# Interface mutations in a nanobody against a DUF5648 domain-containing protein

Target, a DUF5648 domain-containing protein from Micromonosporaceae (possibly one domain of it): MLVPTGPVAAAPPPDPVNGTSLYQWWNAARGDYYAAGTEVGNLSAVQNGYAKLRVEGAVITSDTAGTVPLYLFWNPWRQDNYTTATQEGIQSAIAYGYQYVRVEGRVFTTQVAASVPLYTYWNAANADNLTVANPATMNEAVARGYVRVRLEGYVYPAT

Starting nanobody (VHH): QVQLVEYGGGSVQAGGYLRLSCVASGSISRFFTLGWYRQAPGKERELVASINRDGSTYYADSVKGRFTISRDNAKNTVYLQMNSLKPEDTAVYYCAARLSKSLGSDYWGQGTQVTVSS

Co-folded model of the target and the binder:
């Protein structure tokens, strides 16, 4: 059942895009970036006063070879949404009191053709985790004092 | 620097109620988050309830529908109304405040014991 994790050149090309937009949302009062790839996640952002910023990229919606879930965690004390796909990220979320909420999509564990890195950035002044692939969001975040801390996986870039 | 002092702890039979209060030494109106943690013997401290500056609230699943957090900015006080108490609610309850978004801005009270007997 386990699909191979071979290089892009050695594997058959993936089927046409089975993905959906990963939207970046922002709440200034909370100082919180929130990446959502599901209809439920986007509705939650609207309900909680987040402003839609831009598309980060496209996450995979099917159980595609070479992908893992992108998990959403929430810390009510920090008022921080945190999406992560790596074991290190998951363990960090649990250790710091984050609660699992849902899967927001799937990401590739190794780079496939036409994909770009998805990173976690961190800002201690906001106690905020940011999941980002779009350079515009990265530039905005660096200007606000976020620093890159982890590669989470790979997504198709925003168009 | 902020000091937090808890009041209202004590012993009660299962099914009873208690109201905890926490008085801050300064204005709470600008605090980013106020809340209550608890720690039972041999367990990790857990967030029970919190109230944000915008008035939105959080409750742990184990207390939803039974506990209510509220605040009175004029009295610099945050409350936890605890109804339908169960023996598993037995713990030391700590008032906590997060003054700003920064991680280094958390303040803690000394704690008050709540004991629920069956």
């Amino acid at each position: 059942m386990l699909v191979p994790t071979g290089p892009v050149a050695a594997a058959p090309p993936p089927d046409p895009v089975n993905g959906t937009s990963l939207y970046q949302w922002w709440n200034a009062a909370r100082g919180d970036y929130y990446a959502a790839g599901t209809e439920v996640g986007n509705l939650s952002a609207v309900q909680n006063g987040y402003a839609k910023l831009r598309v980060e990229g496209a996450v995979i919606t099917s159980d595609t070879a070479g992908t893992v879930p992108l998990y959403l965690f929430w810390n009510p004390w920090r008022q921080d949404n945190y999406t992560t796909a790596t074991q290190e990220g998951i363990q960090s979320a649990i250790a710091y009191g984050y609660q699992y909420v849902r899967v927001e999509g799937r990401v590739f564990t190794t780079q496939v053709a036409a994909s770009v890195p998805l990173y976690t950035y961190w800002n201690a002044a906001n106690a905020d985790n940011l999941t980002v692939a779009n350079p515009a969001t990265m530039n905005e975040a660096v200007a606000r004092g976020y620093v890159r801390v982890r590669l989470e996986g790979y997504v198709y870039p925003a168009t | 620097q902020v000091q937090l002092v808890e009041y209202g702890g004590g012993s009660v039979q299962a099914g009873g109620y208690l109201r905890l209060s926490c008085v801050a030494s300064g204005s709470i109106s600008r605090f980013f988050t106020l809340g209550w943690y608890r720690q039972a013997p041999g367990k990790e401290r857990e967030l029970v309830a919190s109230i944000n500056r915008d008035g939105s609230t959080y409750y742990a699943d184990s207390v939803k529908g039974r506990f209510t957090i509220s605040r009175d900015n004029a009295k610099n006080t945050v409350y936890l109304q605890m109804n339908s108490l169960k023996p598993e609610d037995t713990a030391v309850y700590y008032c906590a405040a997060r003054l700003s978004k920064s991680l280094g801005s958390d303040y803690w009270g000394q704690g008050t014991q709540v004991t629920v007997s069956s």

The site consists of target loops around Ala28–Arg30, Pro76–Arg78 and Ala124–Asn126, together with nearby strand residues such as Gln79, Gln99 and Ala127. Target Trp77 is surrounded by binder Thr33, Tyr37, Leu47, Ser50, Ala96, Arg98 and Asp106, so the framework takes part alongside the three complementarity-determining regions (CDRs).

All complexes described here are computed models, and all outcomes are predictions drawn from them rather than measurements. Numbering is sequential along each chain and follows no antibody scheme. Each mutant is made from, and compared with, the best design so far, called the template. Mutations are always in the binder.

## 1. Thr33 to Ile and Asp54 to Gln

Mutating Thr33 to Ile in CDR1 and Asp54 to Gln in CDR2 is predicted to be beneficial. Thr33 hydrogen-bonds to target Gln79 and the Trp77 backbone, whereas isoleucine simply packs against both residues. Asp54 has no stable partner, and glutamine only grazes target Ala29. Elsewhere, binder Ser102 gains packing against target Ala125, while the losses include the backbone hydrogen bond from binder Phe32 to target Gln79.

Added nonpolar surface beside the tryptophan may outweigh the lost hydrogen bonds, but the effects of the two mutations cannot be separated. This mutant becomes the template.

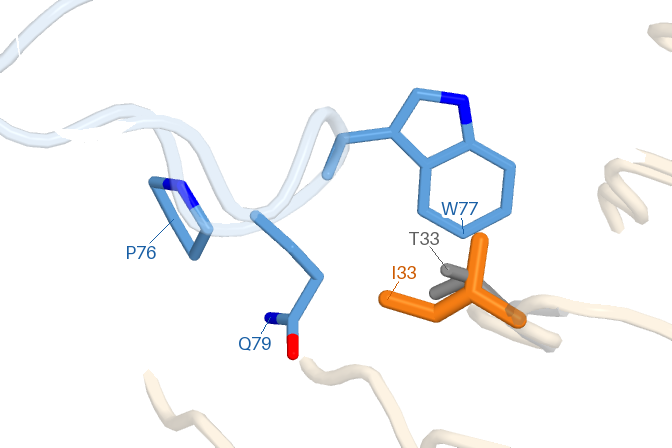
Thr33 to Ile, with the old side chain in gray, the new one in orange and target Pro76, Trp77 and Gln79 in blue. Dashes in these pictures mark polar contacts in a single prediction; a bond that most other predictions lack is treated as absent in the text.

## 2. Leu103 to Ser

Leu103 to Ser, in CDR3, is predicted to be neutral. Leucine lies against target Arg78, Trp122 and Ala127, and the small, polar serine keeps none of these contacts. The main-chain hydrogen bond between binder Ser102 and target Ala125 also disappears. However, binder Lys101 gains hydrogen bonds to the target backbone at Arg30 and Gln79 and packs against Ala127, which may compensate. The template keeps leucine.

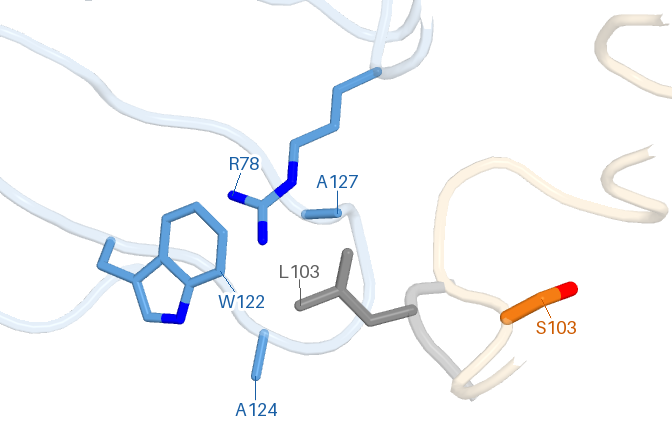
Leu103 to Ser, with target Arg78, Trp122, Ala124 and Ala127.

## 3. Ile33 to Arg

With Ile33 to Arg in CDR1, the nanobody is far less likely to bind, by the model. Isoleucine rests against target Trp77 and Gln79, whereas the mutant cannot be placed reliably on the target. A long, charged side chain probably fits poorly beside the indole ring, especially with target Arg78 nearby. Ile33 is retained.

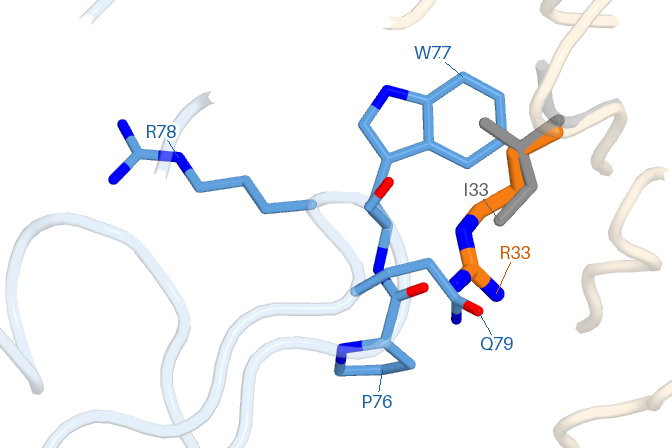
Ile33 to Arg, overlaid on the template's pose, with target Pro76, Trp77, Arg78 and Gln79.

## 4. Asn52 to Thr

The CDR2 mutation Asn52 to Thr is computed to be favorable. Asparagine hydrogen-bonds to target Gln79, and threonine packs against it instead. Binder Ile33 loses its contact with that glutamine, while binder Arg98 gains a hydrogen bond to the target Trp77 backbone. The compact, branched threonine may let this stretch of the target settle better against the CDRs. The mutation is carried forward.

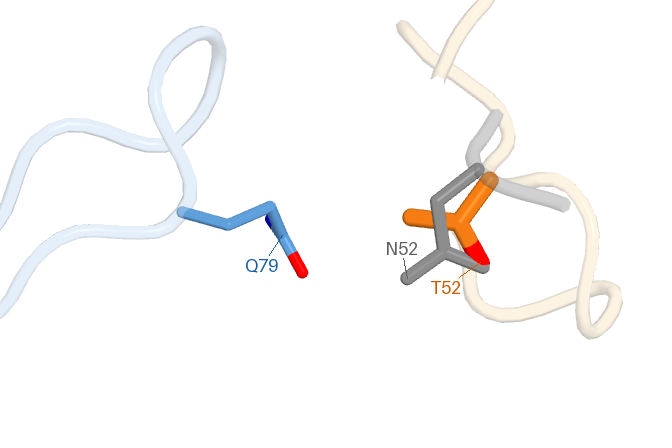
Asn52 to Thr, beside target Gln79.

## 5. Ser50 to Ala and Tyr58 to Gln

Predicted binding is weaker when Ser50 to Ala is combined with Tyr58 to Gln, both in CDR2. Alanine touches target Trp77 as serine does. Gln58 stays against target Pro76 but exchanges the tyrosine's hydrogen bond to target Gln99 for one to Trp74. Binder Arg98 also loses its bond to the Trp77 backbone, and binder Leu103 leaves target Arg78.

The new hydrogen bond apparently does not cover these losses, although either mutation could be responsible. Neither is kept.

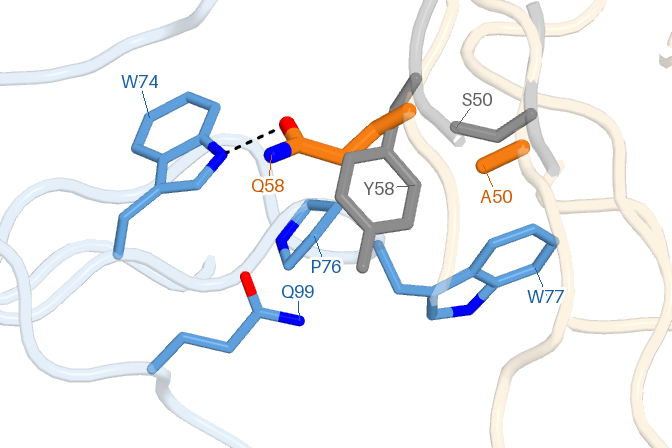
Tyr58 to Gln and Ser50 to Ala, with target Trp74, Pro76, Trp77 and Gln99.

## 6. Tyr58 to His and Leu103 to His

The predicted effect of Tyr58 to His in CDR2 with Leu103 to His in CDR3 is negative. His58 still meets target Pro76, but the shorter side chain makes no bond to Gln99. His103 replaces leucine's packing with a hydrogen bond to target Arg78. Binder Lys101 switches its hydrogen bond from the target backbone at Ala28 to that at Arg78, and binder Arg98 loses its bond to Trp77.

Because serine is tolerated at position 103, the loss of Tyr58 is a plausible cause, though it is not isolated. The template is unchanged.

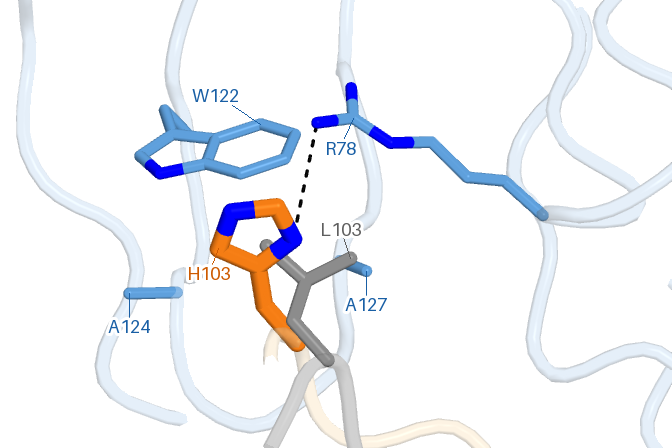
Leu103 to His, with target Arg78, Trp122, Ala124 and Ala127.

## 7. Gln54 to Leu

Gln54 to Leu, in CDR2, is predicted to be strongly deleterious. In the template, glutamine packs against target Ala29, while the mutant has no dependable binding orientation. This modest contact does not explain so large an effect, although the position may need a polar side chain facing solvent. Gln54 stays.

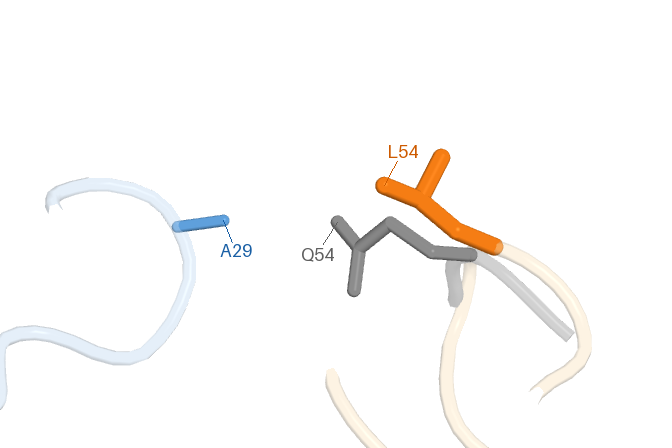
Gln54 to Leu, overlaid on the template's pose, with target Ala29.

## 8. Ser50 to Asp

Changing Ser50 to Asp in CDR2 makes predicted binding much weaker. Serine lines the pocket for target Trp77, and with aspartate no convincing complex emerges. Burying a carboxylate against the indole would likely strip away its water without supplying a countercharge. The mutation is discarded.

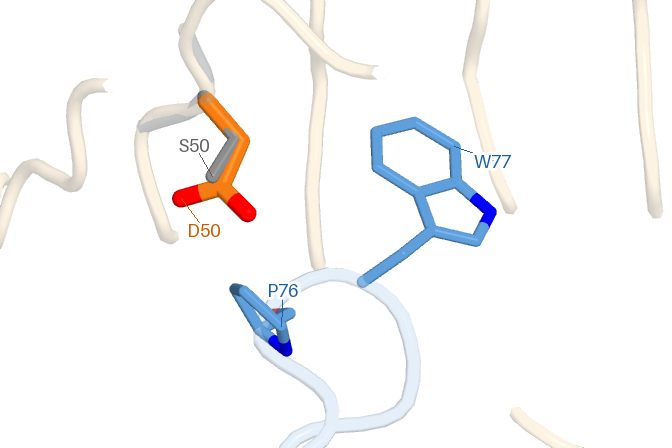
Ser50 to Asp, overlaid on the template's pose, with target Pro76 and Trp77.

## 9. Lys101 to Trp

Lys101 to Trp, in CDR3, is computed to be highly unfavorable. Lys101 hydrogen-bonds to the backbone of target Ala28 and lies against Arg30, Gly31 and Asn126, bridging separate segments of the site. The mutant's placement is uncertain. A rigid, bulky indole presumably cannot follow the flexible lysine's path or replace its amino group. The template keeps Lys101.

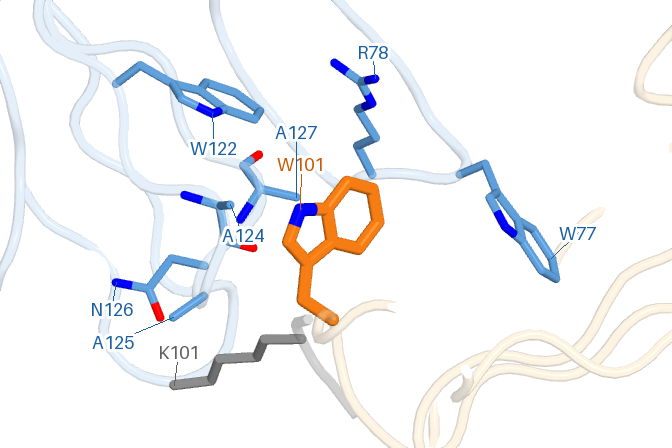
Lys101 to Trp, overlaid on the template's pose, with target Trp77, Arg78, Trp122 and Ala124 through Ala127.

## 10. Ile33 to Val

Shortening Ile33 to Val in CDR1 has a large negative predicted effect. Valine still contacts target Trp77, but binder Leu103 loses its packing against target Arg78, and binder Arg98 now sits close to that arginine's like charge. Removing one methylene group may loosen the fit around the tryptophan, though these small shifts only partly account for the outcome. Isoleucine remains in the template.

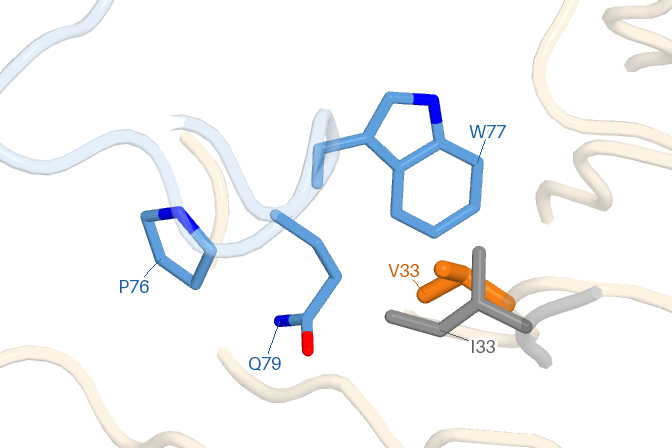
Ile33 to Val, with target Pro76, Trp77 and Gln79.

## 11. Phe32 to Leu

By the model, Phe32 to Leu in CDR1 leaves the nanobody much less likely to bind. Phenylalanine packs against target Arg30 and Gln79, and the mutant adopts no well-defined position on the target. A flat aromatic ring may support these long polar side chains in a way that branched leucine cannot. Phe32 is kept.

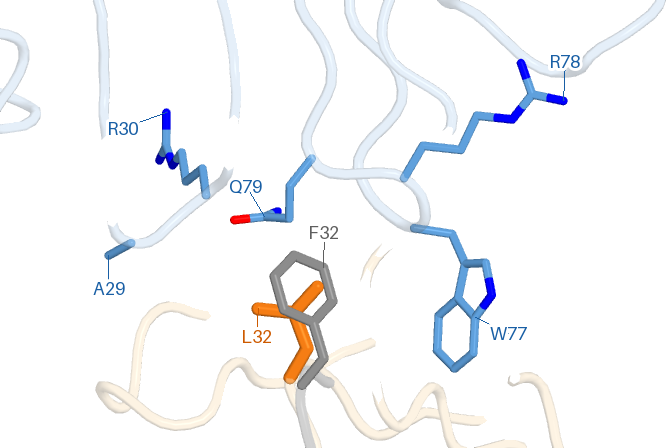
Phe32 to Leu, with target Ala29, Arg30, Trp77, Arg78 and Gln79.

## 12. Arg98 to Tyr

Predicted binding is far weaker after the CDR3 mutation Arg98 to Tyr. Arginine packs against target Trp77 and hydrogen-bonds to its backbone. Tyrosine makes no lasting target contact, and the nanobody docks differently. This suggests that Arg98 helps set the binding orientation, which matters more than any repulsion from target Arg78. The template is unchanged.

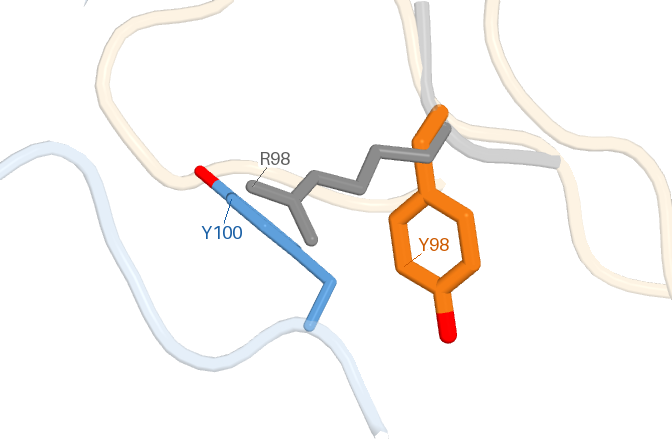
Arg98 to Tyr, with the template overlaid on the mutant's pose and target Tyr100 shown.

## 13. Ser102 to Ala

The predicted effect of Ser102 to Ala, in CDR3, is positive. Both residues pack against target Ala125 and share a main-chain hydrogen bond with it, which needs no hydroxyl group. Elsewhere, binder Leu103 loses contact with target Arg78. The contacts do not explain the gain, although a plain methyl group may be easier to bury against Ala125. This mutant becomes the template.

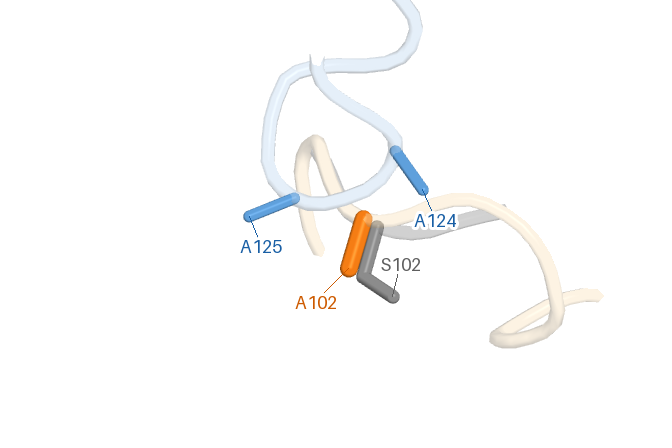
Ser102 to Ala, with target Ala124 and Ala125.

## 14. Tyr58 to Ala and Leu103 to Met

Together, Tyr58 to Ala in CDR2 and Leu103 to Met in CDR3 are predicted to be strongly deleterious. Ala58 still touches target Pro76 but loses both packing and hydrogen bonding with Gln99. Met103 stays against target Ala124 and Ala127 but gives up leucine's contact with Trp122 and its main-chain bond to Ala124.

Binder Asp106 gains packing against target Trp77, apparently too little to compensate. The loss cannot be assigned to one mutation, and neither is adopted.

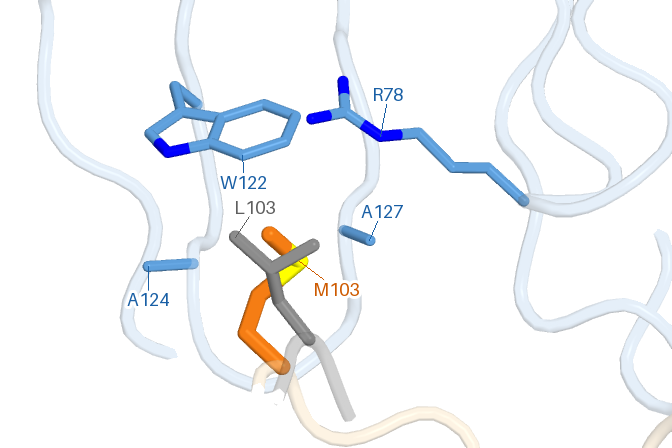
Leu103 to Met, with target Arg78, Trp122, Ala124 and Ala127.

## 15. Gly35 to Trp

Gly35 to Trp, at the end of CDR1, is computed to be very unfavorable. Glycine only brushes target Trp77, and the mutant yields no trustworthy complex. The absence of a side chain probably leaves room for the target's indole, and a second tryptophan would fill that space. Gly35 is retained.

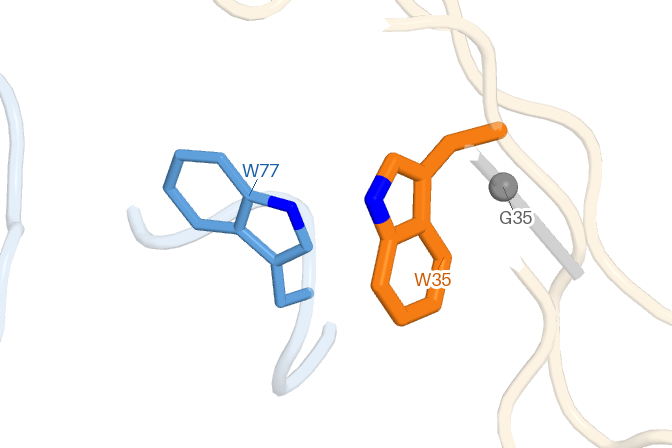
Gly35 to Trp, beside target Trp77.

## Final design and target preferences

The best design is mutant 13, which carries Thr33 to Ile, Asn52 to Thr, Asp54 to Gln and Ser102 to Ala. Its predicted binding is much stronger than that of the starting nanobody, and its interface is modeled with moderate confidence.

Final sequence: QVQLVEYGGGSVQAGGYLRLSCVASGSISRFFILGWYRQAPGKERELVASITRQGSTYYADSVKGRFTISRDNAKNTVYLQMNSLKPEDTAVYYCAARLSKALGSDYWGQGTQVTVSS

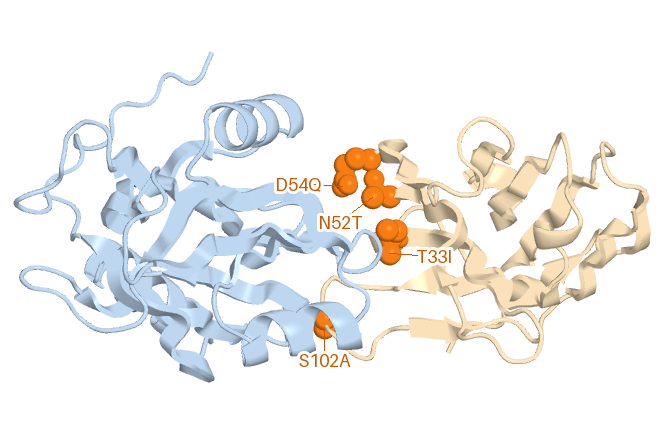
The whole final complex, with the target in pale blue, the binder in pale orange and side chains that differ from the start as orange spheres.

The predictions favor a binder that encloses target Trp77 closely. Ile33 supplies a nonpolar side chain of suitable size, Gly35 and Ser50 are small and uncharged, and Arg98 and Asp106 provide hydrogen bonds. Tyr37, Leu47 and Ala96 complete the pocket, although they, like Asp106, are untested.

Around this pocket, the favored binder residues are an aromatic Phe32 against target Arg30 and Gln79, a compact Thr52 beside Gln79, a polar residue at position 54, a flexible Lys101 reaching the target backbone, and alanine at position 102 against target Ala125. Tyr58, which spans target Pro76 and Gln99, appears worth keeping, though the evidence comes only from double mutants. Position 103 tolerates serine despite leucine's broad contacts.

The predictions disfavor added charge or large side chains in the tryptophan pocket, leucine at position 54, and the aromatic replacements tried for Arg98 and Lys101. Even conservative changes in CDR1, namely Phe32 to Leu and Ile33 to Val, carry a large predicted cost.